User: The target is the bacterial toxin RelE: MRVFKNKWFARWARLEDVTDSALLQTAAEIVAGQVEADLGGCLFKKRLAREGSGKRSGYRVLIGYKKPKAERIVFLYAFAKNVRANISDKEVEALSLVAEAFVAATDAQVSLLLKEGSIVEVQHHE

The starting nanobody is: QVQLVESGGGLVQAGGSLRLSCTASGYISGFEIWAWYRQAPGKERELVAAIFFEVLHHYADSVKGRFTISRDNTKNTVSLQMDSLKPEDTAVYYCNAIEWYFFSTRLKDFWGQGTQVTVSS

In silico complex, binder last:
Amino acid sequence: MRVFKNKWFARWARLEDVTDSALLQTAAEIVAGQVEADLGGCLFKKRLAREGSGKRSGYRVLIGYKKPKAERIVFLYAFAKNVRANISDKEVEALSLVAEAFVAATDAQVSLLLKEGSIVEVQHHE
Amino acid sequence: QVQLVESGGGLVQAGGSLRLSCTASGYISGFEIWAWYRQAPGKERELVAAIFFEVLHHYADSVKGRFTISRDNTKNTVSLQMDSLKPEDTAVYYCNAIEWYFFSTRLKDFWGQGTQVTVSS
Repeated sequence: MRVFKNKWFARWARLEDVTDSALLQTAAEIVAGQVEADLGGCLFKKRLAREGSGKRSGYRVLIGYKKPKAERIVFLYAFAKNVRANISDKEVEALSLVAEAFVAATDAQVSLLLKEGSIVEVQHHE
Repeated sequence: QVQLVESGGGLVQAGGSLRLSCTASGYISGFEIWAWYRQAPGKERELVAAIFFEVLHHYADSVKGRFTISRDNTKNTVSLQMDSLKPEDTAVYYCNAIEWYFFSTRLKDFWGQGTQVTVSS
């Protein structure tokens, strides 16, 4: 299984010091069924602990993923609970469309997205 | 200030074709999603087609194989080619653009005013 983050998420993760190792562990938990919410389509919401913060100030991440043939996971969006309580229905709809499109994409389309920088592959740290 | 302007609507007989265009009239950067929605009288607004980046597309089941969404970044324009039109396609069609790659913690969306498409039998 391959794990990706879109350009926005990559920047957010860098600013919030969320490592690729943390994302890989989060992806493994999602595949094991450990999600906060199934938002419909291929979109899921997952809690991500915020180091050094209170439990109520943790992050939520929005992920594109399709059971049972999980060839790809993509991290699409994130927010801190102390900044906003939840995403809007319109944001869920938009993220769901992207999630479905990414899950259904051909290998050629994924390669094009990587080449143009729209997505980045999450890598193990050496 | 950003405005989306639709054009190309009109009256057409069943089986005919129309091409809708949507042009942004202000600076827009970082869009990942352009979409066409439609709303028929007495019904809820529904997604018709969307284009993500420049290579990924989504279509409602009711329009697959008949409608084609395309994007021209040089003209800041998204188009919807509508072929084999049916009376059930009669609606006001709205252009939607969603700003994703901004330095913002929220998605922003923009809507056009709509263009009427009427398909007579």

With each chain numbered sequentially, how does it sit?

Expert: Its CDR1 and CDR2 lie against the target's helical Ala94, Leu97, Val98 and Ala101, with CDR2 extending to Leu113. CDR3 meets the target's Trp8, Tyr77 and Glu91. All structures and binding changes here are computed, not measured. Each mutant is compared with the template, the best design so far.

User: CDR1's Glu32 has no stable contact, and CDR2's Leu56 touches the target's Ala101, Gln109 and Leu113. How do threonine in place of Glu32 and isoleucine in place of Leu56 change affinity?

Expert: They probably lower it greatly. No reliable pose emerges. Isoleucine's branching near the backbone may fit poorly, but neither mutation is isolated.

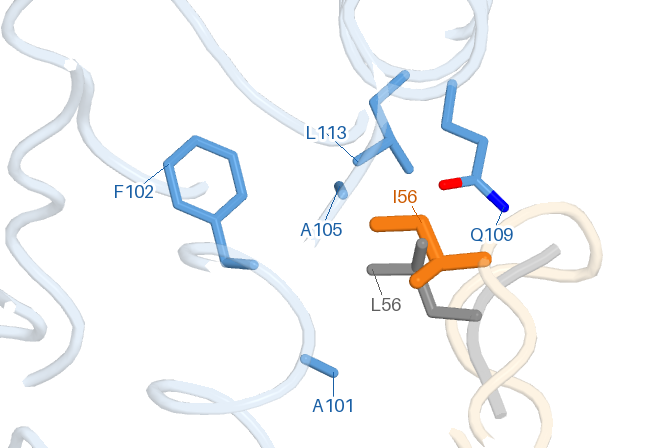
Isoleucine (orange) in place of Leu56 (gray), with the target's Ala101, Gln109 and Leu113 in blue. In every panel, a dashed line is a polar contact in that particular model; the text counts only contacts that most of the models share.

User: CDR2's Phe53 rests on the target's Leu113 and Ser118. How does leucine in its place affect recognition?

Expert: Predicted recognition looks essentially the same. Leucine keeps the Leu113 contact, so another hydrophobic side chain apparently suffices here.

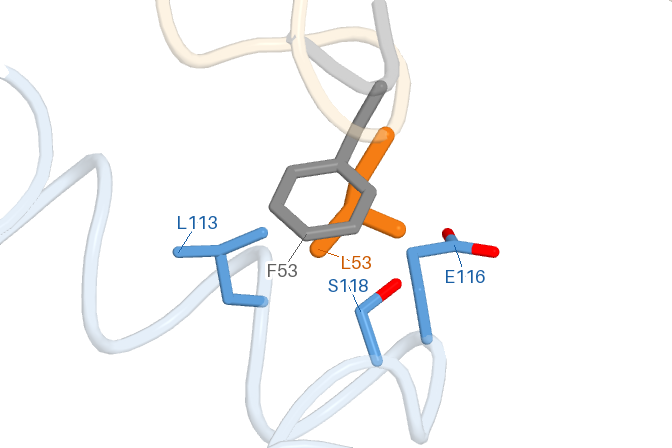
Leucine in place of Phe53, with the target's Leu113 and Ser118.

User: CDR2's Val55 touches the target's Leu112 and Leu113, with a backbone hydrogen bond to Gln109. How does binding shift with tyrosine in place of Val55 and serine in place of Leu56?

Expert: It shifts far downward in the prediction, leaving no dependable pose. Tyrosine may crowd the helix, or serine may give up needed hydrophobic contact.

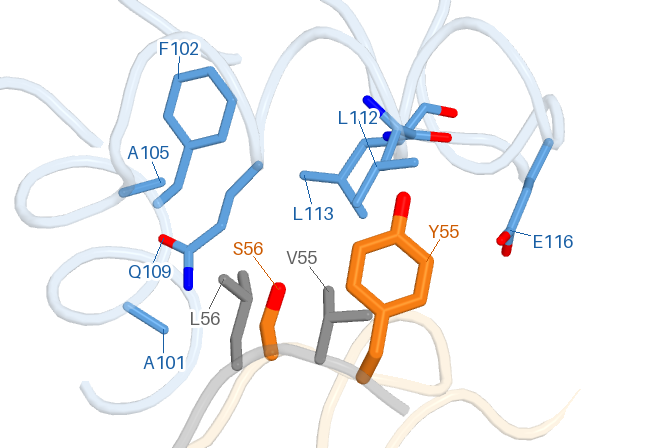
Tyrosine and serine in place of Val55 and Leu56, with the target's Gln109, Leu112 and Leu113.

User: CDR3's Leu107 lies against the target's Glu91, with a backbone hydrogen bond to it. Does histidine in its place compromise binding?

Expert: Yes, it is predicted to. Histidine hydrogen-bonds to Glu91, but the binder's Thr105 loses its backbone bond to the target's Tyr77, suggesting the polar ring displaces the loop.

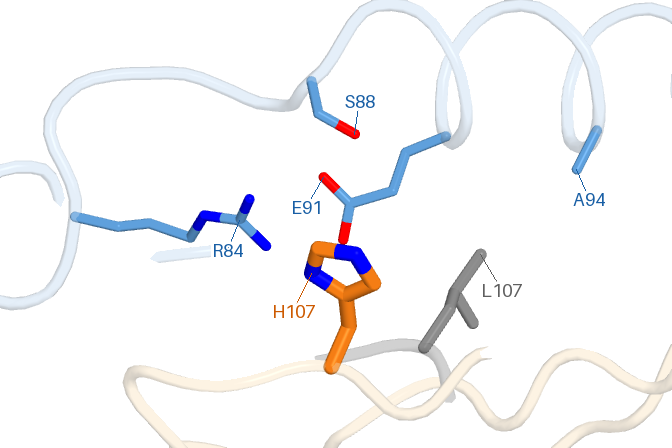
Histidine in place of Leu107, with the target's Glu91.

User: In CDR3, Phe103 grazes the target's Arg11, and Arg106 presses against the like-charged Arg84. Claim: glycine in place of Phe103 with glutamine in place of Arg106 binds about as well as the template. True or false?

Expert: True, as modelled. Glycine makes no lasting contact and glutamine only brushes the target. Relieved repulsion may offset lost packing.

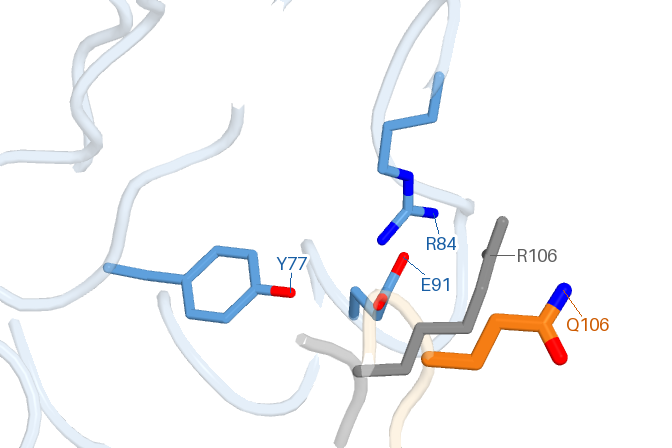
Glutamine in place of Arg106, with the target's Tyr77, Arg84 and Glu91.

User: CDR3's Thr105 has that backbone bond to the target's Tyr77. How does arginine in its place change affinity?

Expert: It probably leaves it unchanged. The bond persists, presumably because it needs no particular side chain.

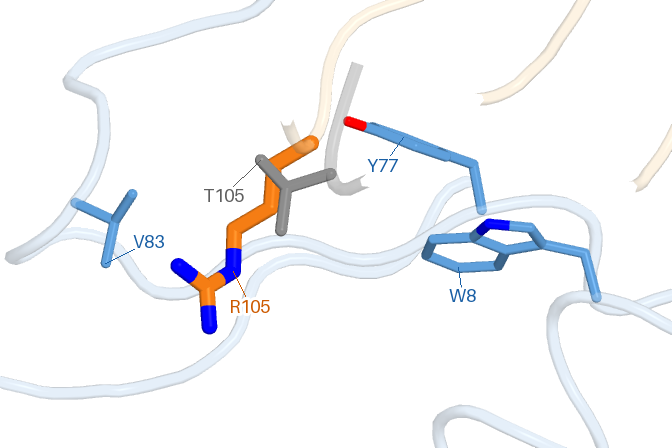
Arginine in place of Thr105, with the target's Trp8 and Tyr77.

User: Glu32 lacks a stable partner, and CDR2's His58 touches the target's Leu97. What do leucine in place of Glu32 and arginine in place of His58 do to recognition?

Expert: Predicted recognition improves, making this the template. Leucine reaches the target's Val98, arginine skims Glu100, Ala101 and Ala104, and the binder's Glu54 no longer sits near the target's like-charged Glu116. Added hydrophobic contact may help, though the mutations share the credit.

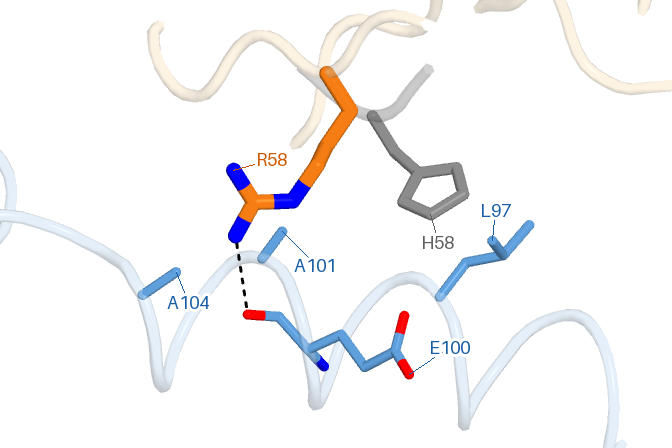
Arginine in place of His58, with the target's Leu97, Glu100, Ala101 and Ala104.

User: Leu32 now touches the target's Val98, and Arg106 still meets its Arg84. How does binding shift with alanine in place of Leu32 and tyrosine in place of Arg106?

Expert: It is expected to shift downward. Tyrosine stays against Arg84, but alanine loses Val98, and the binder's Glu54 again approaches the target's Glu116. The shorter side chain at 32 is a plausible but unproven cause.

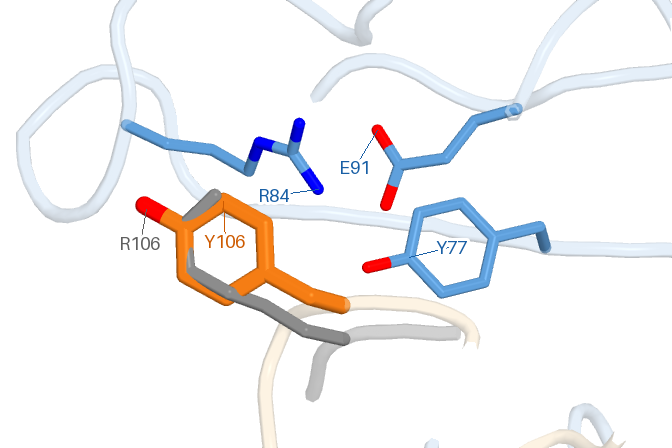
Tyrosine in place of Arg106, with the target's Tyr77, Arg84 and Glu91.

User: CDR3's Trp100 touches the target's Trp8, Tyr77 and Leu95. Does isoleucine in its place compromise binding?

Expert: No, it is a predicted improvement and becomes the template. Isoleucine keeps Trp8 and Tyr77, while the binder's Leu107 gains Tyr77 and Leu95. Removing the bulky ring seems to let that leucine settle in.

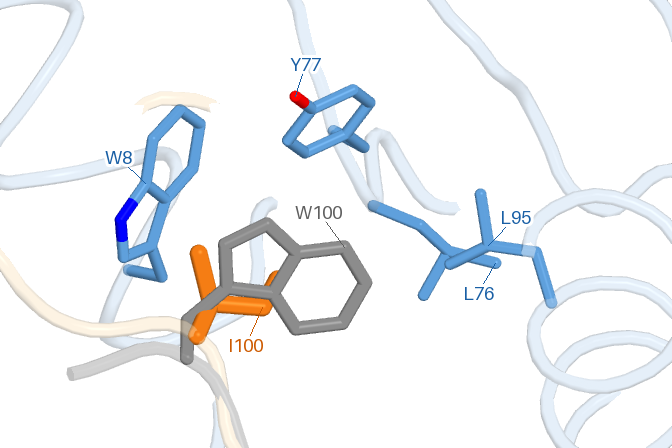
Isoleucine in place of Trp100, with the target's Trp8, Tyr77 and Leu95.

User: Phe53 now nestles among the target's Asn6, Leu76, Val98, Phe102, Leu113 and Ile119, and Leu107 against its Tyr77, Glu91 and Leu95. Claim: tyrosine in place of Phe53 with isoleucine in place of Leu107 binds about equally. True or false?

Expert: False; predicted binding is far worse. Tyrosine hydrogen-bonds to Asn6 but loses Leu76, Phe102 and Ile119, while isoleucine retains only Glu91. A hydroxyl in a greasy pocket and altered branching could both hurt.

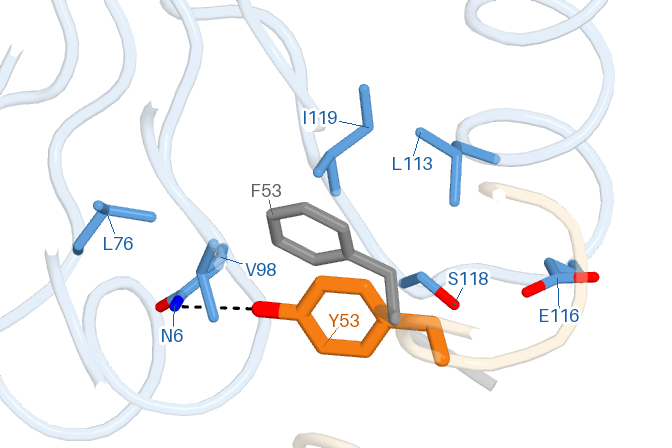
Tyrosine in place of Phe53, with the target's Asn6, Leu76, Leu113 and Ile119.

User: CDR3's Ile98 rests on the target's Ala94. How does valine in its place change affinity?

Expert: It probably raises it, and this mutant becomes the template. Valine keeps Ala94, and the binder's Arg58 gains a hydrogen bond to the target's Gln109. Perhaps the smaller residue lets the binder reseat.

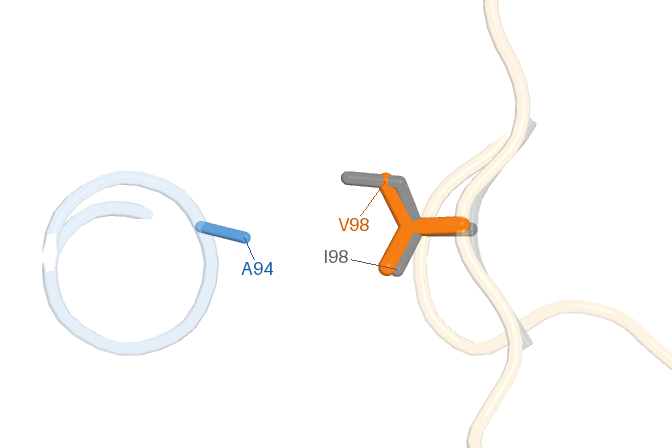
Valine in place of Ile98, with the target's Ala94.

User: Thr105 now touches the target's Trp8 besides bonding to Tyr77. What does glycine in its place do to recognition?

Expert: Recognition looks essentially the same in the model. The Trp8 contact goes, but the backbone bond, apparently the important part, stays.

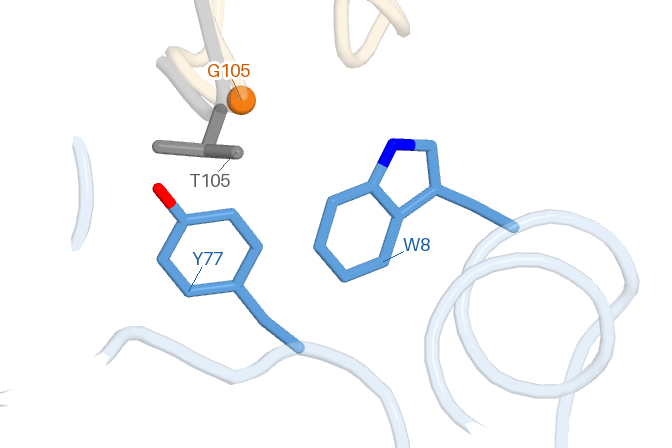
Glycine in place of Thr105, with the target's Trp8 and Tyr77.

User: And how does binding shift, if at all, with isoleucine in place of Thr105?

Expert: No real shift is predicted. The backbone bonds to the target's Tyr77 and Arg84, and isoleucine touches Val83, but the binder's Arg58 loses its hydrogen bonds. Gains and losses may cancel.

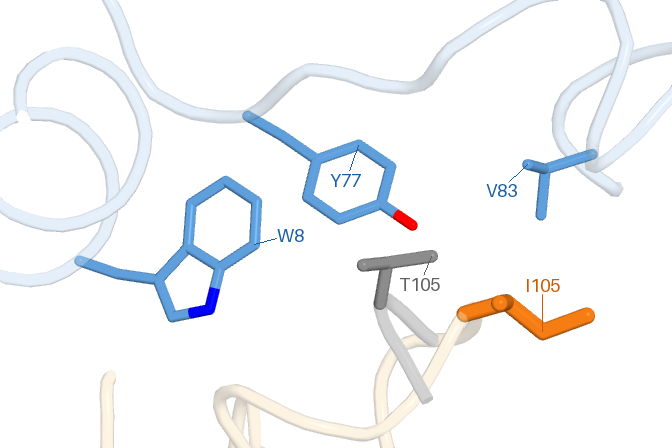
Isoleucine in place of Thr105, with the target's Trp8, Tyr77 and Val83.

User: Ile100 sits against the target's Trp8 and Tyr77. Does leucine in its place compromise binding?

Expert: No, it is expected to match the template. Leucine touches the same rings, suggesting that size matters more than branching here.

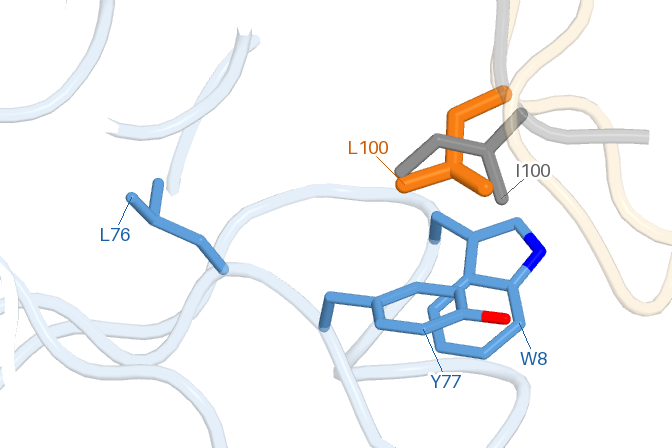
Leucine in place of Ile100, with the target's Trp8 and Tyr77.

User: Leu107 touches the target's Tyr77, Glu91 and Leu95. Claim: with lysine in its place, the mutant binds about equally. True or false?

Expert: False; it is predicted to bind far worse, with no trustworthy pose. Despite nearby Glu91, this partly hydrophobic site probably resists burying a charge.

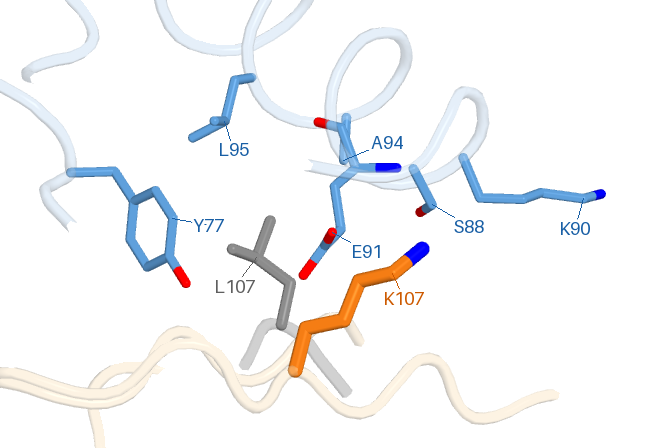
Lysine in place of Leu107, laid onto the template's pose, with the target's Tyr77, Glu91 and Leu95.

User: CDR1's Ile33 touches the target's Ala94 and Val98, and Arg58 hydrogen-bonds to its Gln109 and the Ala101 backbone. How do glycine in place of Ile33 and tyrosine in place of Arg58 change affinity?

Expert: They probably lower it sharply. Neither new residue holds a contact, and the binder's Phe53 loses much of its pocket. Lost packing, lost hydrogen bonds or both could be responsible.

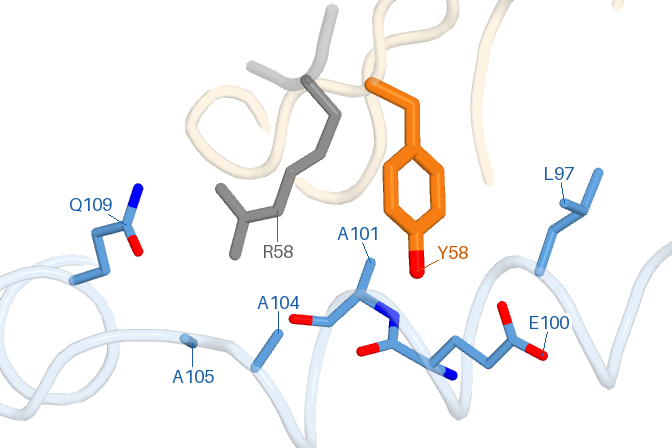
Tyrosine in place of Arg58, with the target's Ala101 and Gln109.

User: CDR3's Tyr101 grazes the target's Trp8, and Thr105 meets its Trp8 and Tyr77. How do serine in place of Tyr101 and arginine in place of Thr105 affect recognition?

Expert: Predicted recognition improves, giving a new template. Serine only brushes Trp8. Arginine keeps the Tyr77 bond, lies against the target's Trp8 and Trp12, and forms a salt bridge with Glu16. Arginine alone made little difference earlier, so serine or the intervening mutations may enable this fit.

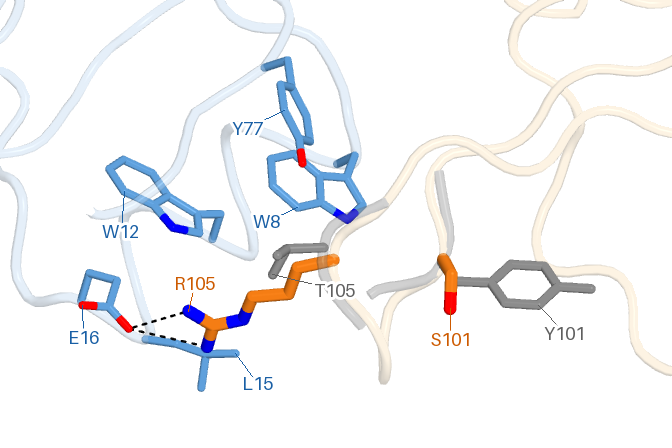
Serine and arginine in place of Tyr101 and Thr105, with the target's Trp8, Trp12, Glu16 and Tyr77.

User: Which design is best overall?

Expert: That one, predicted to bind far better than the start. It carries Leu32, Arg58, Val98, Ile100, Ser101 and Arg105: QVQLVESGGGLVQAGGSLRLSCTASGYISGFLIWAWYRQAPGKERELVAAIFFEVLHRYADSVKGRFTISRDNTKNTVSLQMDSLKPEDTAVYYCNAVEISFFSRRLKDFWGQGTQVTVSS

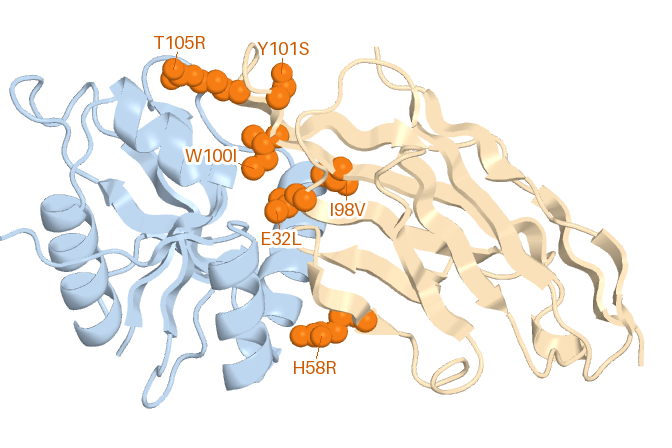
The final complex, with the target pale blue, the binder pale orange and mutated side chains as orange spheres.

User: What does this target want from a binder?

Expert: The predictions favor hydrophobic cover for its helices, from the binder's Leu32, Ile33, Phe52, Val55 and Leu56, with Phe53 in the pocket beside the target's Leu76 and Phe102. In CDR3, they favor valine at 98, isoleucine or leucine at 100, and leucine at 107 against the target's Tyr77 and Leu95.

Around that core, the best design pairs Arg58 with the target's Gln109, Glu54 with Lys7, and Arg105, alongside Ser101, with Glu16. Position 105 tolerates varied side chains while keeping its backbone bond to the target's Tyr77.

The predictions disfavor histidine or lysine at 107 and the bulk of tryptophan at 100. Less certainly, since those mutations came in pairs, they argue against shrinking 32 or 33, replacing Leu56, isoleucine at 107, and tyrosine at 53, 55 or 58.